The starting design was a 63-residue minibinder that laid two helices against a largely helical surface of its target, an Hpt domain-containing protein from Litorilinea aerophila. All structures and binding effects described here were predicted by computation, not measured.

Target sequence: MLYLKATGSLLPLCYHLHPPFASTSIGPARCCERNVMNQSMDNNKPDAASSESASLPPAISQEEFQAVVEMIGPDEPDLMVELIDTYLEESGMLVETLLQPPREDNQEARLRAAHSLKSSSASLGALHLSRLCADLEAYLRGRGGELDEERQVQQIVAERERVVLALQAEKARLQQS

Starting design: DDIEAFIRRIIIIFRFLIDVMEYIIERGGDGAERFIRIDRLFRRIKESIIINIIRKAIEERRQ

Predicted structure:
């Protein structure tokens, strides 16, 4: 029960399922944040050698992505392809929502889009994109006080482009089995 | 720890697919076909995870 009532899932009943649901806010946020930290340390140490701000992690954590492949079953590449396709379609729509100028009548929709993009990106190992969305979500909830929202959305758009290319490459590899 | 990470990944994937289906409903659009497709994907992924767990357990017994 971490969360605002207005998280907008299937209506009020979702409050109790999460109750702080969100589409709900039940927890993926914290799990995602933890995974992101672990991932950045993980791929044999985050690279570290570069100038700090010039170095981006890979768009997709290979460790996380392969863990999902193993979980679903490597004999089922078509399921993984469908999962990737679902993410590519959905994340595109969510980004379009975030690109709309902030207005009073779209605040909740933009919040839900940031939340959903955070969760879905974490699920496939797009950990940097997930972090960018988590920071935007916190800002939109009034908790991340010093964020330049327009710049954050542009960073999300750019990072999603990197994620799209990486996932299309993974999909192609799965289809070459 | 490995089990905890495994369960966490399951939860995250399931949450993603459930969130997509809820968002289709909230958009109010003409998304019935898309909803059905994603619901089917969700069920197939659940079944595949269970089968894969059983397969691995059987393989470990052969040791």
């Amino acid at each position: 029960m971490l969360y605002l009532k207005a998280t907008g899932s299937l209506l009020p009943l979702c409050y109790h399922l999460h109750p702080p649901f969100a589409s709900t806010s039940i927890g993926p946020a914290r799990c995602c944040e933890r995974n992101v930290m672990n991932q950045s340390m993980d791929n044999n140490k985050p690279d570290a050698a570069s100038s700090e701000s010039a170095s981006l992690p890979p768009a997709i954590s290979q460790e996380e992505f392969q863990a999902v492949v193993e979980m679903i079953g490597p004999d089922e590449p078509d399921l993984m392809v469908e999962l990737i396709d679902t993410y590519l379609e959905e994340s595109g729509m969510l980004v379009e929502t975030l690109l709309q100028p902030p207005r009073e009548d779209n605040q909740e929709a933009r919040l839900r889009a940031a939340h959903s993009l955070k969760s879905s990106s974490a699920s496939l190992g797009a950990l940097h994109l997930s972090r960018l969305c988590a920071d935007l979500e916190a800002y939109l909830r009034g908790r991340g006080g010093e964020l330049d929202e327009e710049r954050q959305v542009q960073q999300i758009v750019a990072e999603r482009e990197r994620v799209v290319l990486a996932l299309q490459a993974e999909k192609a590899r799965l289809q070459q089995s | 720890d490995d089990i905890e990470a495994f369960i966490r990944r399951i939860i995250i994937i399931f949450r993603f697919l459930i969130d997509v289906m809820e968002y289709i409903i909230e958009r109010g659009g003409d998304g019935a076909e898309r909803f059905i497709r994603i619901d089917r994907l969700f069920r197939r992924i659940k079944e595949s995870i269970i089968i894969n767990i059983i397969r691995k357990a059987i393989e470990e017994r052969r040791q």

On the binder's first helix, F6, I10 and I13 gathered around target M71, while F16 packed against target L83, T86, Y87 and S120. On its second helix, I45 covered target I72, L79 and L83. Salt bridges bordered this hydrophobic center, joining binder R9, E26 and R44 to target E64, R112 and D78/E82, respectively, and binder R34 and R37 to target E89. This design served as the first lead.

## Round 1

Binding with F16M + E22T was predicted to worsen sharply. Methionine kept target L83 and S120 and reached S123, but lost T86 and Y87, suggesting that a flexible chain filled this site less well than a ring. T22 only grazed target R112.

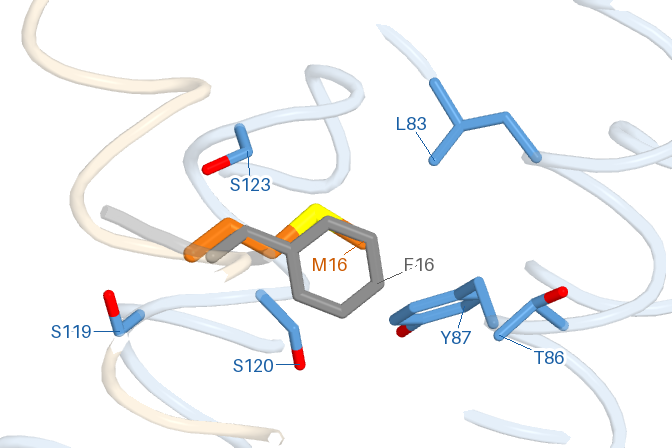
F16M beside target L83, T86 and Y87, with the old side chain gray, the new one orange and target residues blue. Dashes in these pictures mark polar contacts in a single prediction; the text follows the consensus of the predictions, so the two can differ.

## Round 2

The binder carrying I13K + L41I fell far below the current lead in predicted binding. K13 made a backbone hydrogen bond with target S123 but lost V68, and binder R9 lost its salt bridge. A charge probably suited this hydrophobic spot poorly, although I41, still against target E82, may also have contributed.

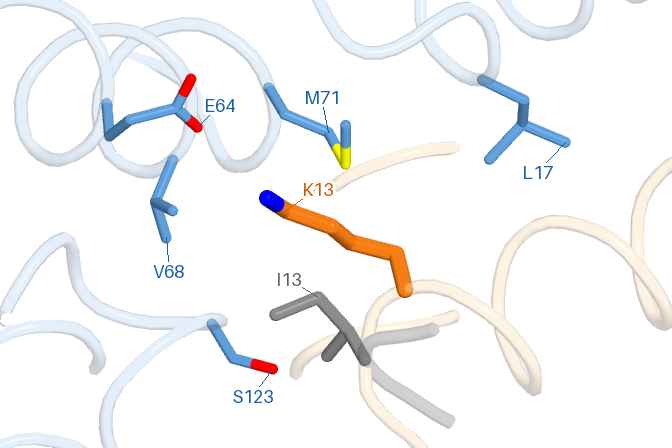
I13K near target V68, M71 and S123, with the old binder laid onto the new pose.

## Round 3

With E22R + I49L, predicted binding went down. Neither residue at position 22 touched the target steadily, and L49 still met target M71. The pose shifted, however, and binder I45 lost target L83, a possible cost of reshaping its neighbor.

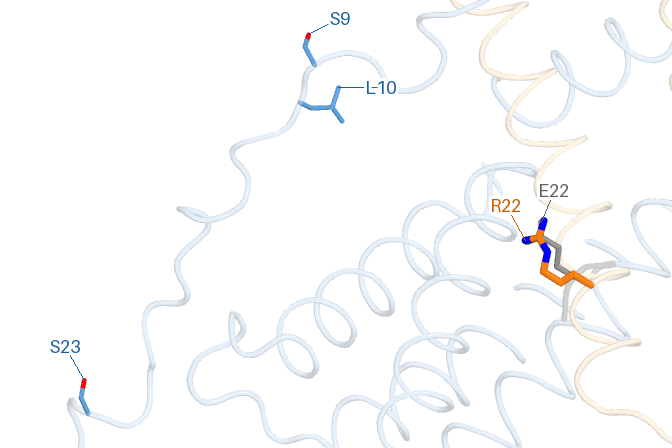
E22R with target S9, L10 and S23.

## Round 4

Predicted binding with F16L + R37L deteriorated severely. The pair removed both the central aromatic ring and a salt bridge to target E89. No reliable pose emerged, so the two losses could not be weighed separately.

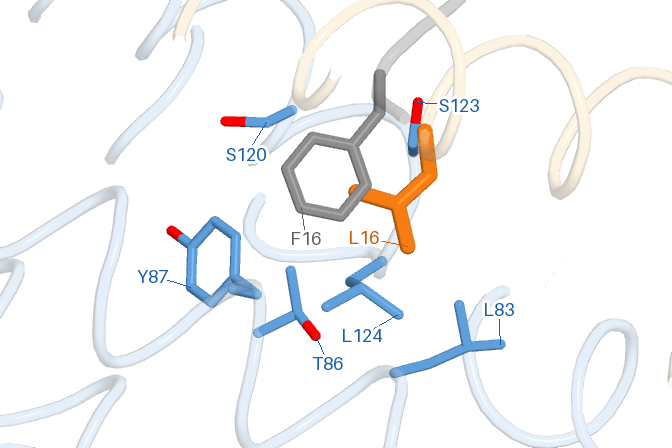
F16L among target L83, T86, Y87 and S120.

## Round 5

The I45V + I49V variant badly underperformed the current lead in modelled binding. V49 retained target M71, but V45 held only L79, giving up I72 and L83. Valine is one carbon shorter than isoleucine and probably could not span the patch.

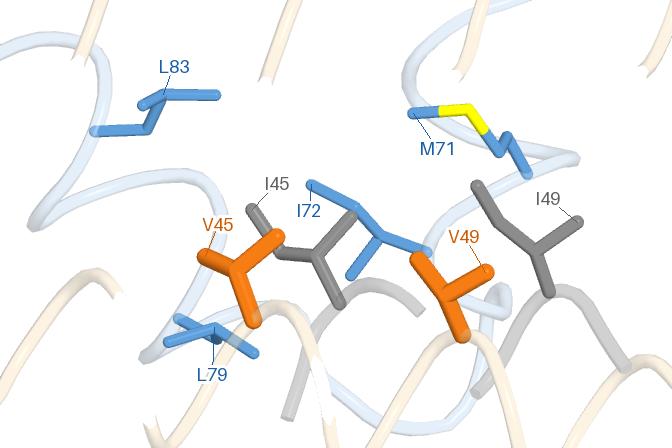
I45V + I49V facing target M71, I72, L79 and L83.

## Round 6

For I49W + N52F, computed binding dropped steeply. W49 scarcely reached target M71, and F52 replaced hydrogen bonds to the target's E70 and M71 backbone with packing. Binder I10 and I13 also lost M71, so the two large rings may have pushed that cluster apart.

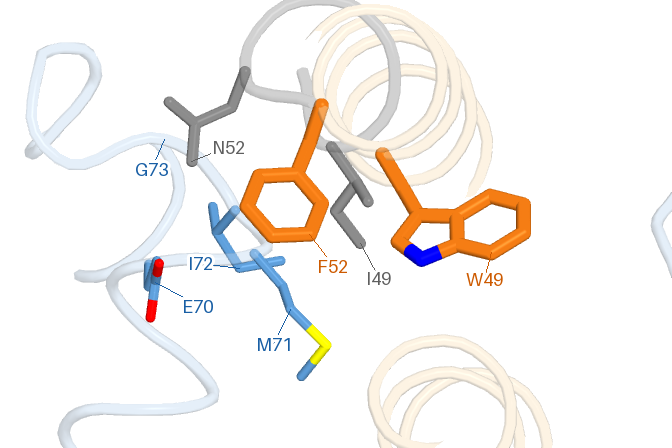
I49W + N52F beside target E70, M71 and I72.

## Round 7

Binding with D19E + R27E was predicted to weaken. The longer E19 gained a hydrogen bond to target S119, while E27 lost a faint contact with M93. Adding negative charge near the target's E89 and E90 may have outweighed the new bond.

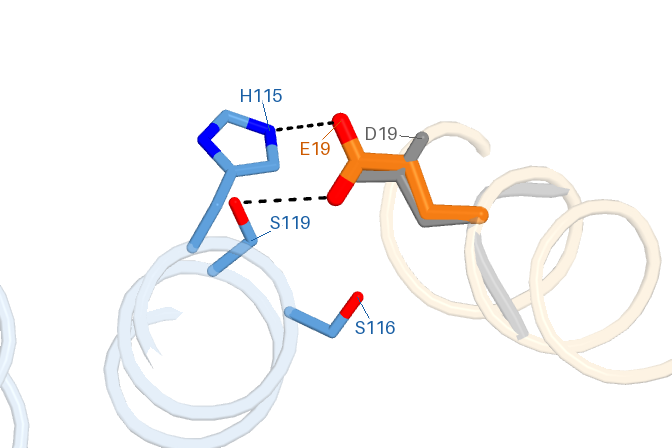
D19E near target H115, S116 and S119, with the old binder laid onto the new pose.

## Round 8

The binder with R8A + S48H trailed the current lead in predicted binding. Position 8 had no steady contact in either form. H48 packed on target E76 and L79 and hydrogen-bonded to E76, but lost serine's bond to the I72 backbone, which may have been the more useful anchor.

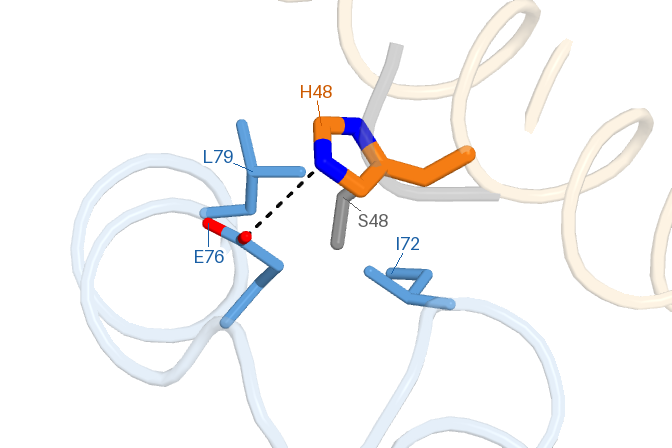
S48H with target I72, E76 and L79.

## Round 9

With V20D + L41K, predicted binding plunged. No dependable pose remained. V20 had rested on target E90, where aspartate would bring like charges together, and L41 had packed on E82. Charging both positions plausibly disrupted the hydrophobic face.

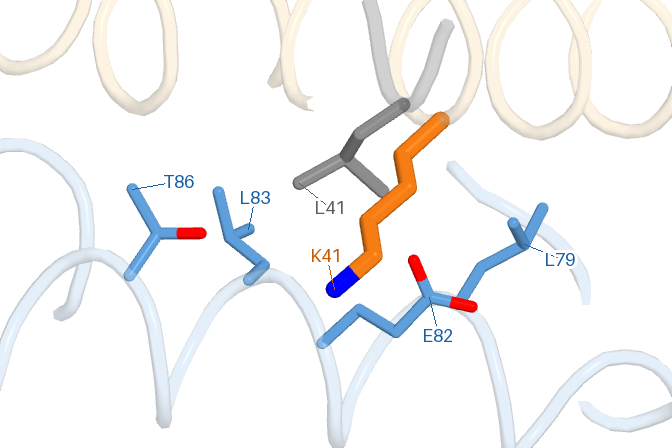
L41K near target L79, E82 and T86, with the variant laid onto the earlier pose.

## Round 10

Modelled binding with D19W + E22Y worsened greatly. W19 turned a marginal contact into packing on target H115 and S116, with a hydrogen bond to S116, while Y22 brushed Y15 and P19. These gains did not explain the decline.

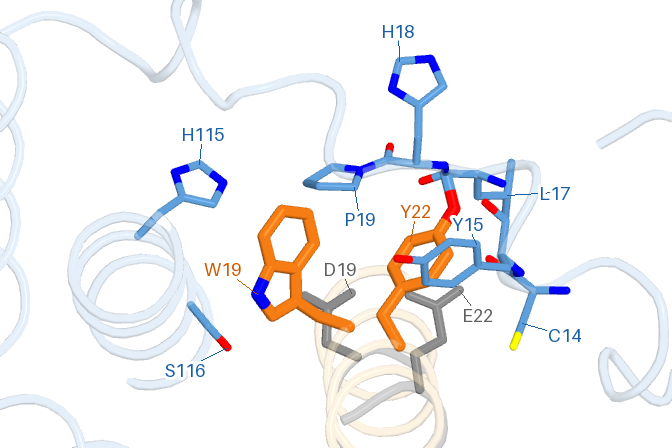
D19W + E22Y with target Y15, P19, H115 and S116.

## Round 11

The E22M + R27K variant roughly matched the current lead in predicted binding and was not adopted. Neither new residue touched the target steadily. Lysine preserved the positive charge at position 27 and gave up only a glancing contact with target M93, consistent with a small effect.

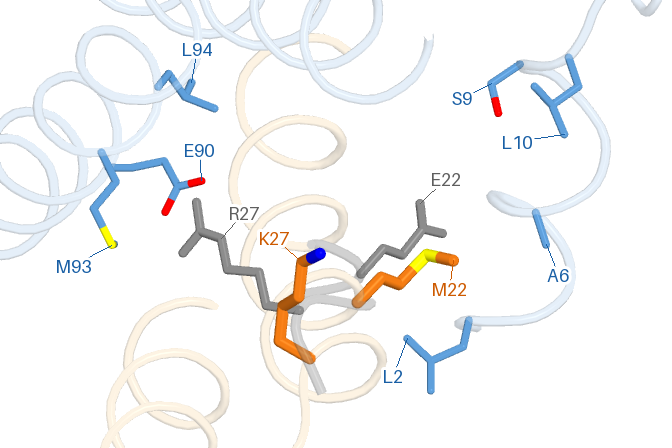
E22M + R27K with target L10, E90 and M93.

## Round 12

For I12K + I38H, computed binding fell heavily. K12 formed a salt bridge with target E64 and a backbone hydrogen bond with S123, while H38 kept T86 and bonded to E90. Binder I12 and I13 had both packed on S123, and the new polar bonds apparently did not repay that lost packing.

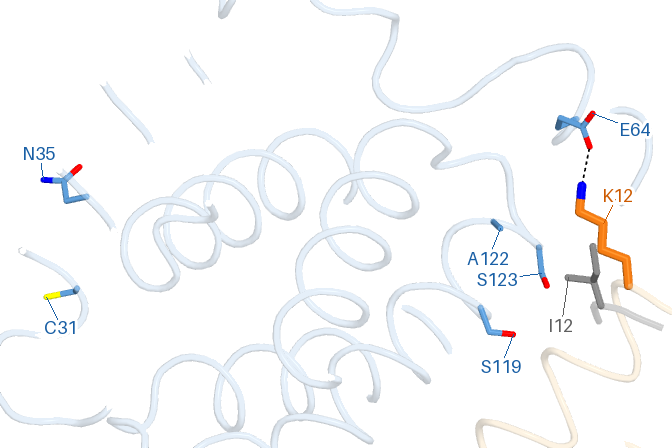
I12K near target E64, A122 and S123.

## Round 13

Binding with D19L + I50E was predicted to suffer greatly. L19 only skimmed target S119, and position 50 lacked steady contacts before and after. Leucine may have suited the polar surroundings poorly, but the contacts offered no clear explanation.

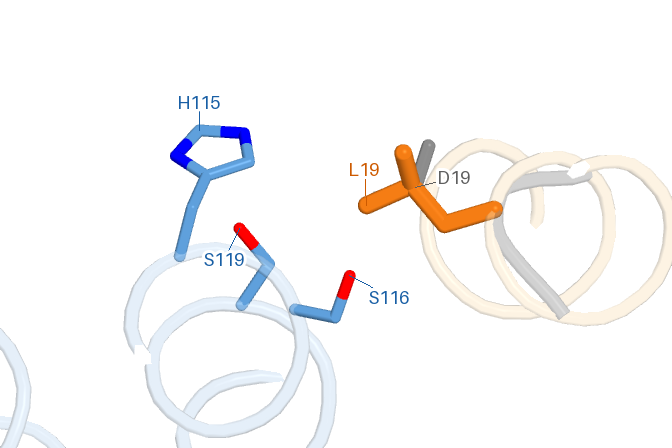
D19L beside target H115, S116 and S119, with the old binder laid onto the new pose.

## Round 14

The binder carrying E26D + I45Q lagged far behind the current lead in modelled binding. It had no trustworthy pose. Aspartate shortened the side chain that had reached target R112, and glutamine brought a polar amide to the I72, L79 and L83 patch. Either could have been costly.

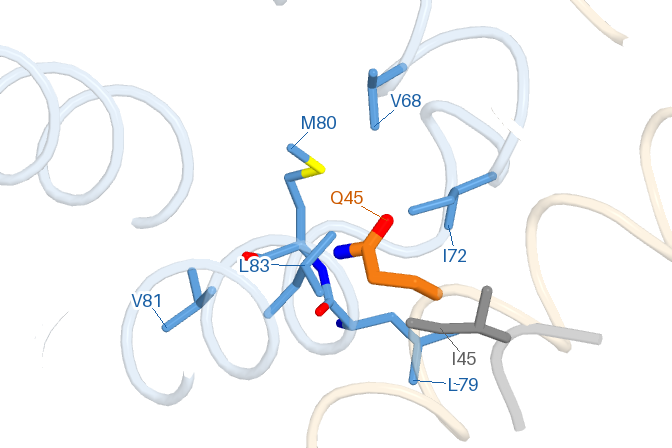
I45Q near target I72, L79 and L83, with the variant laid onto the earlier pose.

## Round 15

With R15I + F16N, predicted binding went down sharply. Position 15 remained without steady contacts, while the small, polar N16 lost all of phenylalanine's packing and merely brushed target S123. Binder I12 and V20 lost contacts too, suggesting that the ring had helped seat the helix.

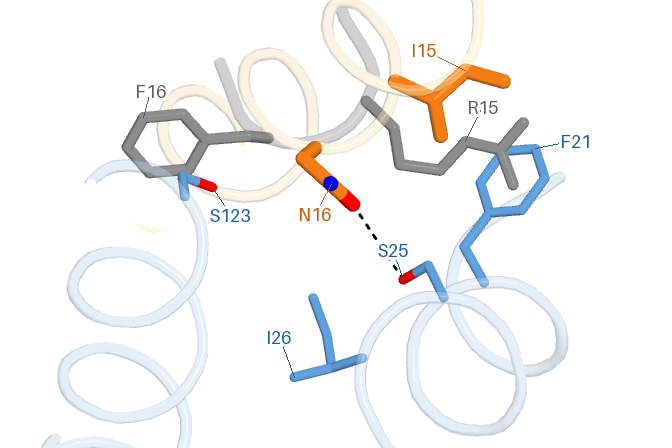
R15I + F16N with target F21, I26 and S123, with the old binder laid onto the new pose.

## Round 16

Predicted binding with E22M + L41I worsened markedly. M22 reached target L13 and I41 kept E82, so no lost contact accounted for it. Since E22M was tolerated in round 11 and L41I also appeared in round 2, isoleucine's branching near the backbone was the likelier problem.

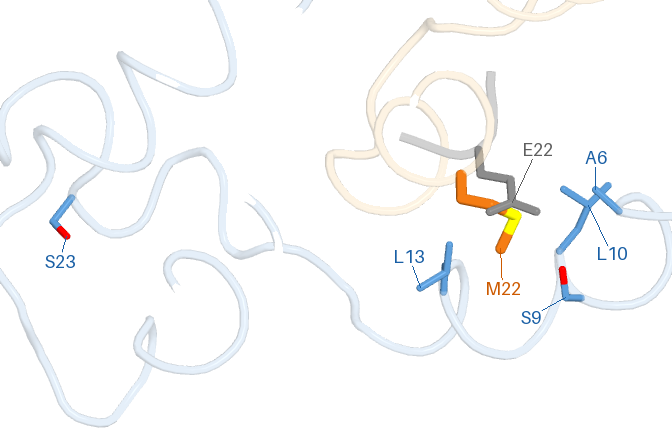
E22M near target S9, L10 and L13.

## Round 17

The F42Y + I50E variant outperformed the current lead in predicted binding and replaced it. Neither position had touched the target steadily, but now Y42 grazed target L17 and E50 grazed L10. In the shifted pose, binder F14 and I18 packed on target C14 and L17, respectively, so engaging the target's N-terminal region may have helped. I50E had fared differently alongside D19L, leaving its own contribution uncertain.

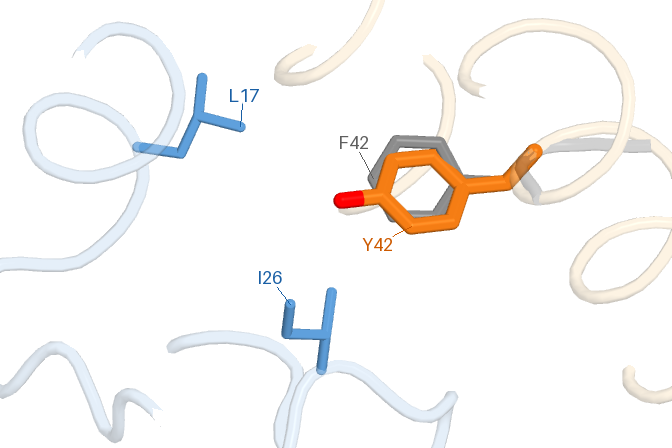
F42Y near target L17 and I26, with the old binder laid onto the new pose.

## Round 18

For R15E + I18R, added to that new lead, computed binding went up, and both mutations were kept. Neither new residue touched the target steadily, and position 18 gave up target L17 and H18. The benefit seemed indirect: as the pose moved, binder D19 gained a salt bridge to target R112 and a hydrogen bond to S116, and binder K46 packed on target S9.

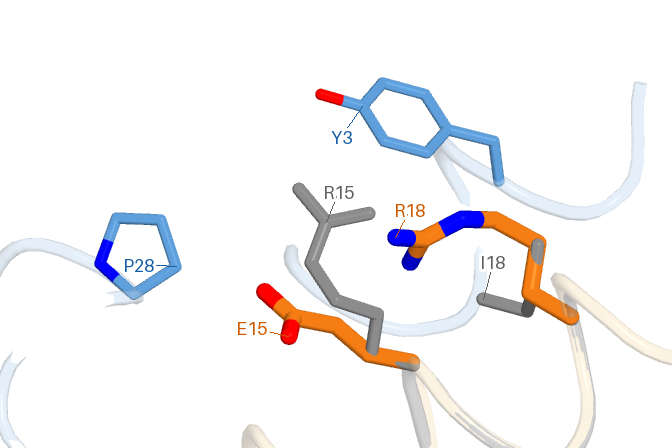
R15E + I18R with target Y3 and P28, with the old binder laid onto the new pose.

## Round 19

Binding with V20A + F35Y was predicted to decline steeply. The smaller A20 kept target E90 but lost T86, while Y35 lightly touched P19. Binder D19 and E22 lost their salt bridges to target R112, and D19 its bond to S116, suggesting that valine had supported this polar network.

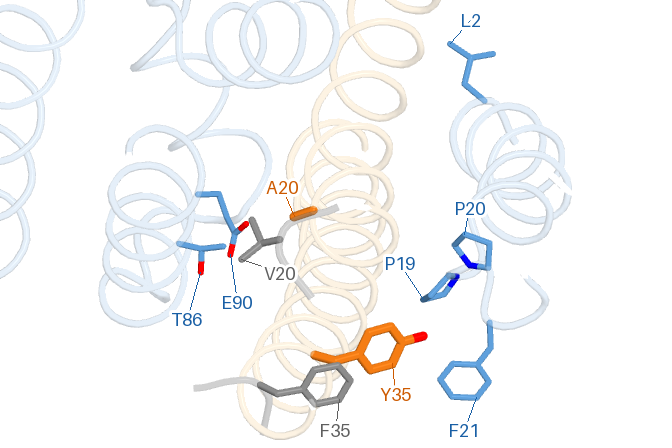
V20A + F35Y with target P19, T86 and E90.

## What the target wants

The best design came from round 18. It carried R15E + I18R + F42Y + I50E and was predicted to bind better than the starting design, with a confidently modelled interface.

Final design: DDIEAFIRRIIIIFEFLRDVMEYIIERGGDGAERFIRIDRLYRRIKESIEINIIRKAIEERRQ

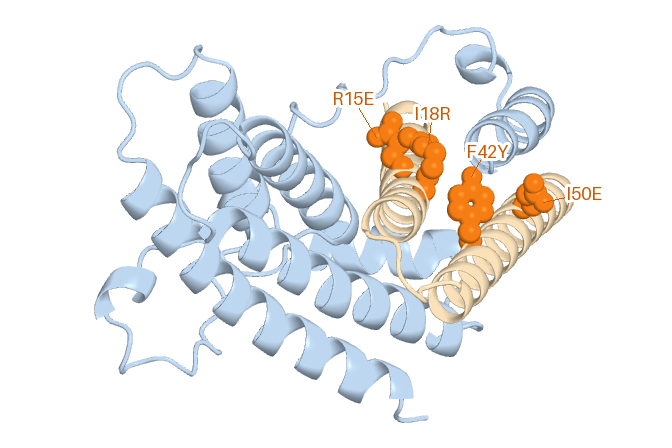
The final complex, with the target pale blue, the binder pale orange and side chains that differ from the start as orange spheres.

The predictions favored keeping the hydrophobic center intact, although paired mutations left each position's importance an inference. That meant binder F16's aromatic ring against target L83, T86 and Y87, I45 across I72, L79 and L83, and F6, I10 and I49 around M71. Binder I12, I13, V20, I38 and L41 were also best left as they were.

Around this center, the favored design used small polar side chains, S48 and N52, to bond to the target backbone at M71 and I72. Acidic binder residues 19, 22 and 26 faced target R112, and arginines 9, 27, 34, 37 and 44 met target glutamates. Binder Y42 and K46 hydrogen-bonded to the target's A6 backbone and S9, while E50 packed on L10 and L13.

The predictions argued against shrinking or charging the central side chains, crowding target M71 with large rings, and trading established packing for extra polar bonds. Both predicted gains came from positions outside the original interface and left its hydrophobic residues in place.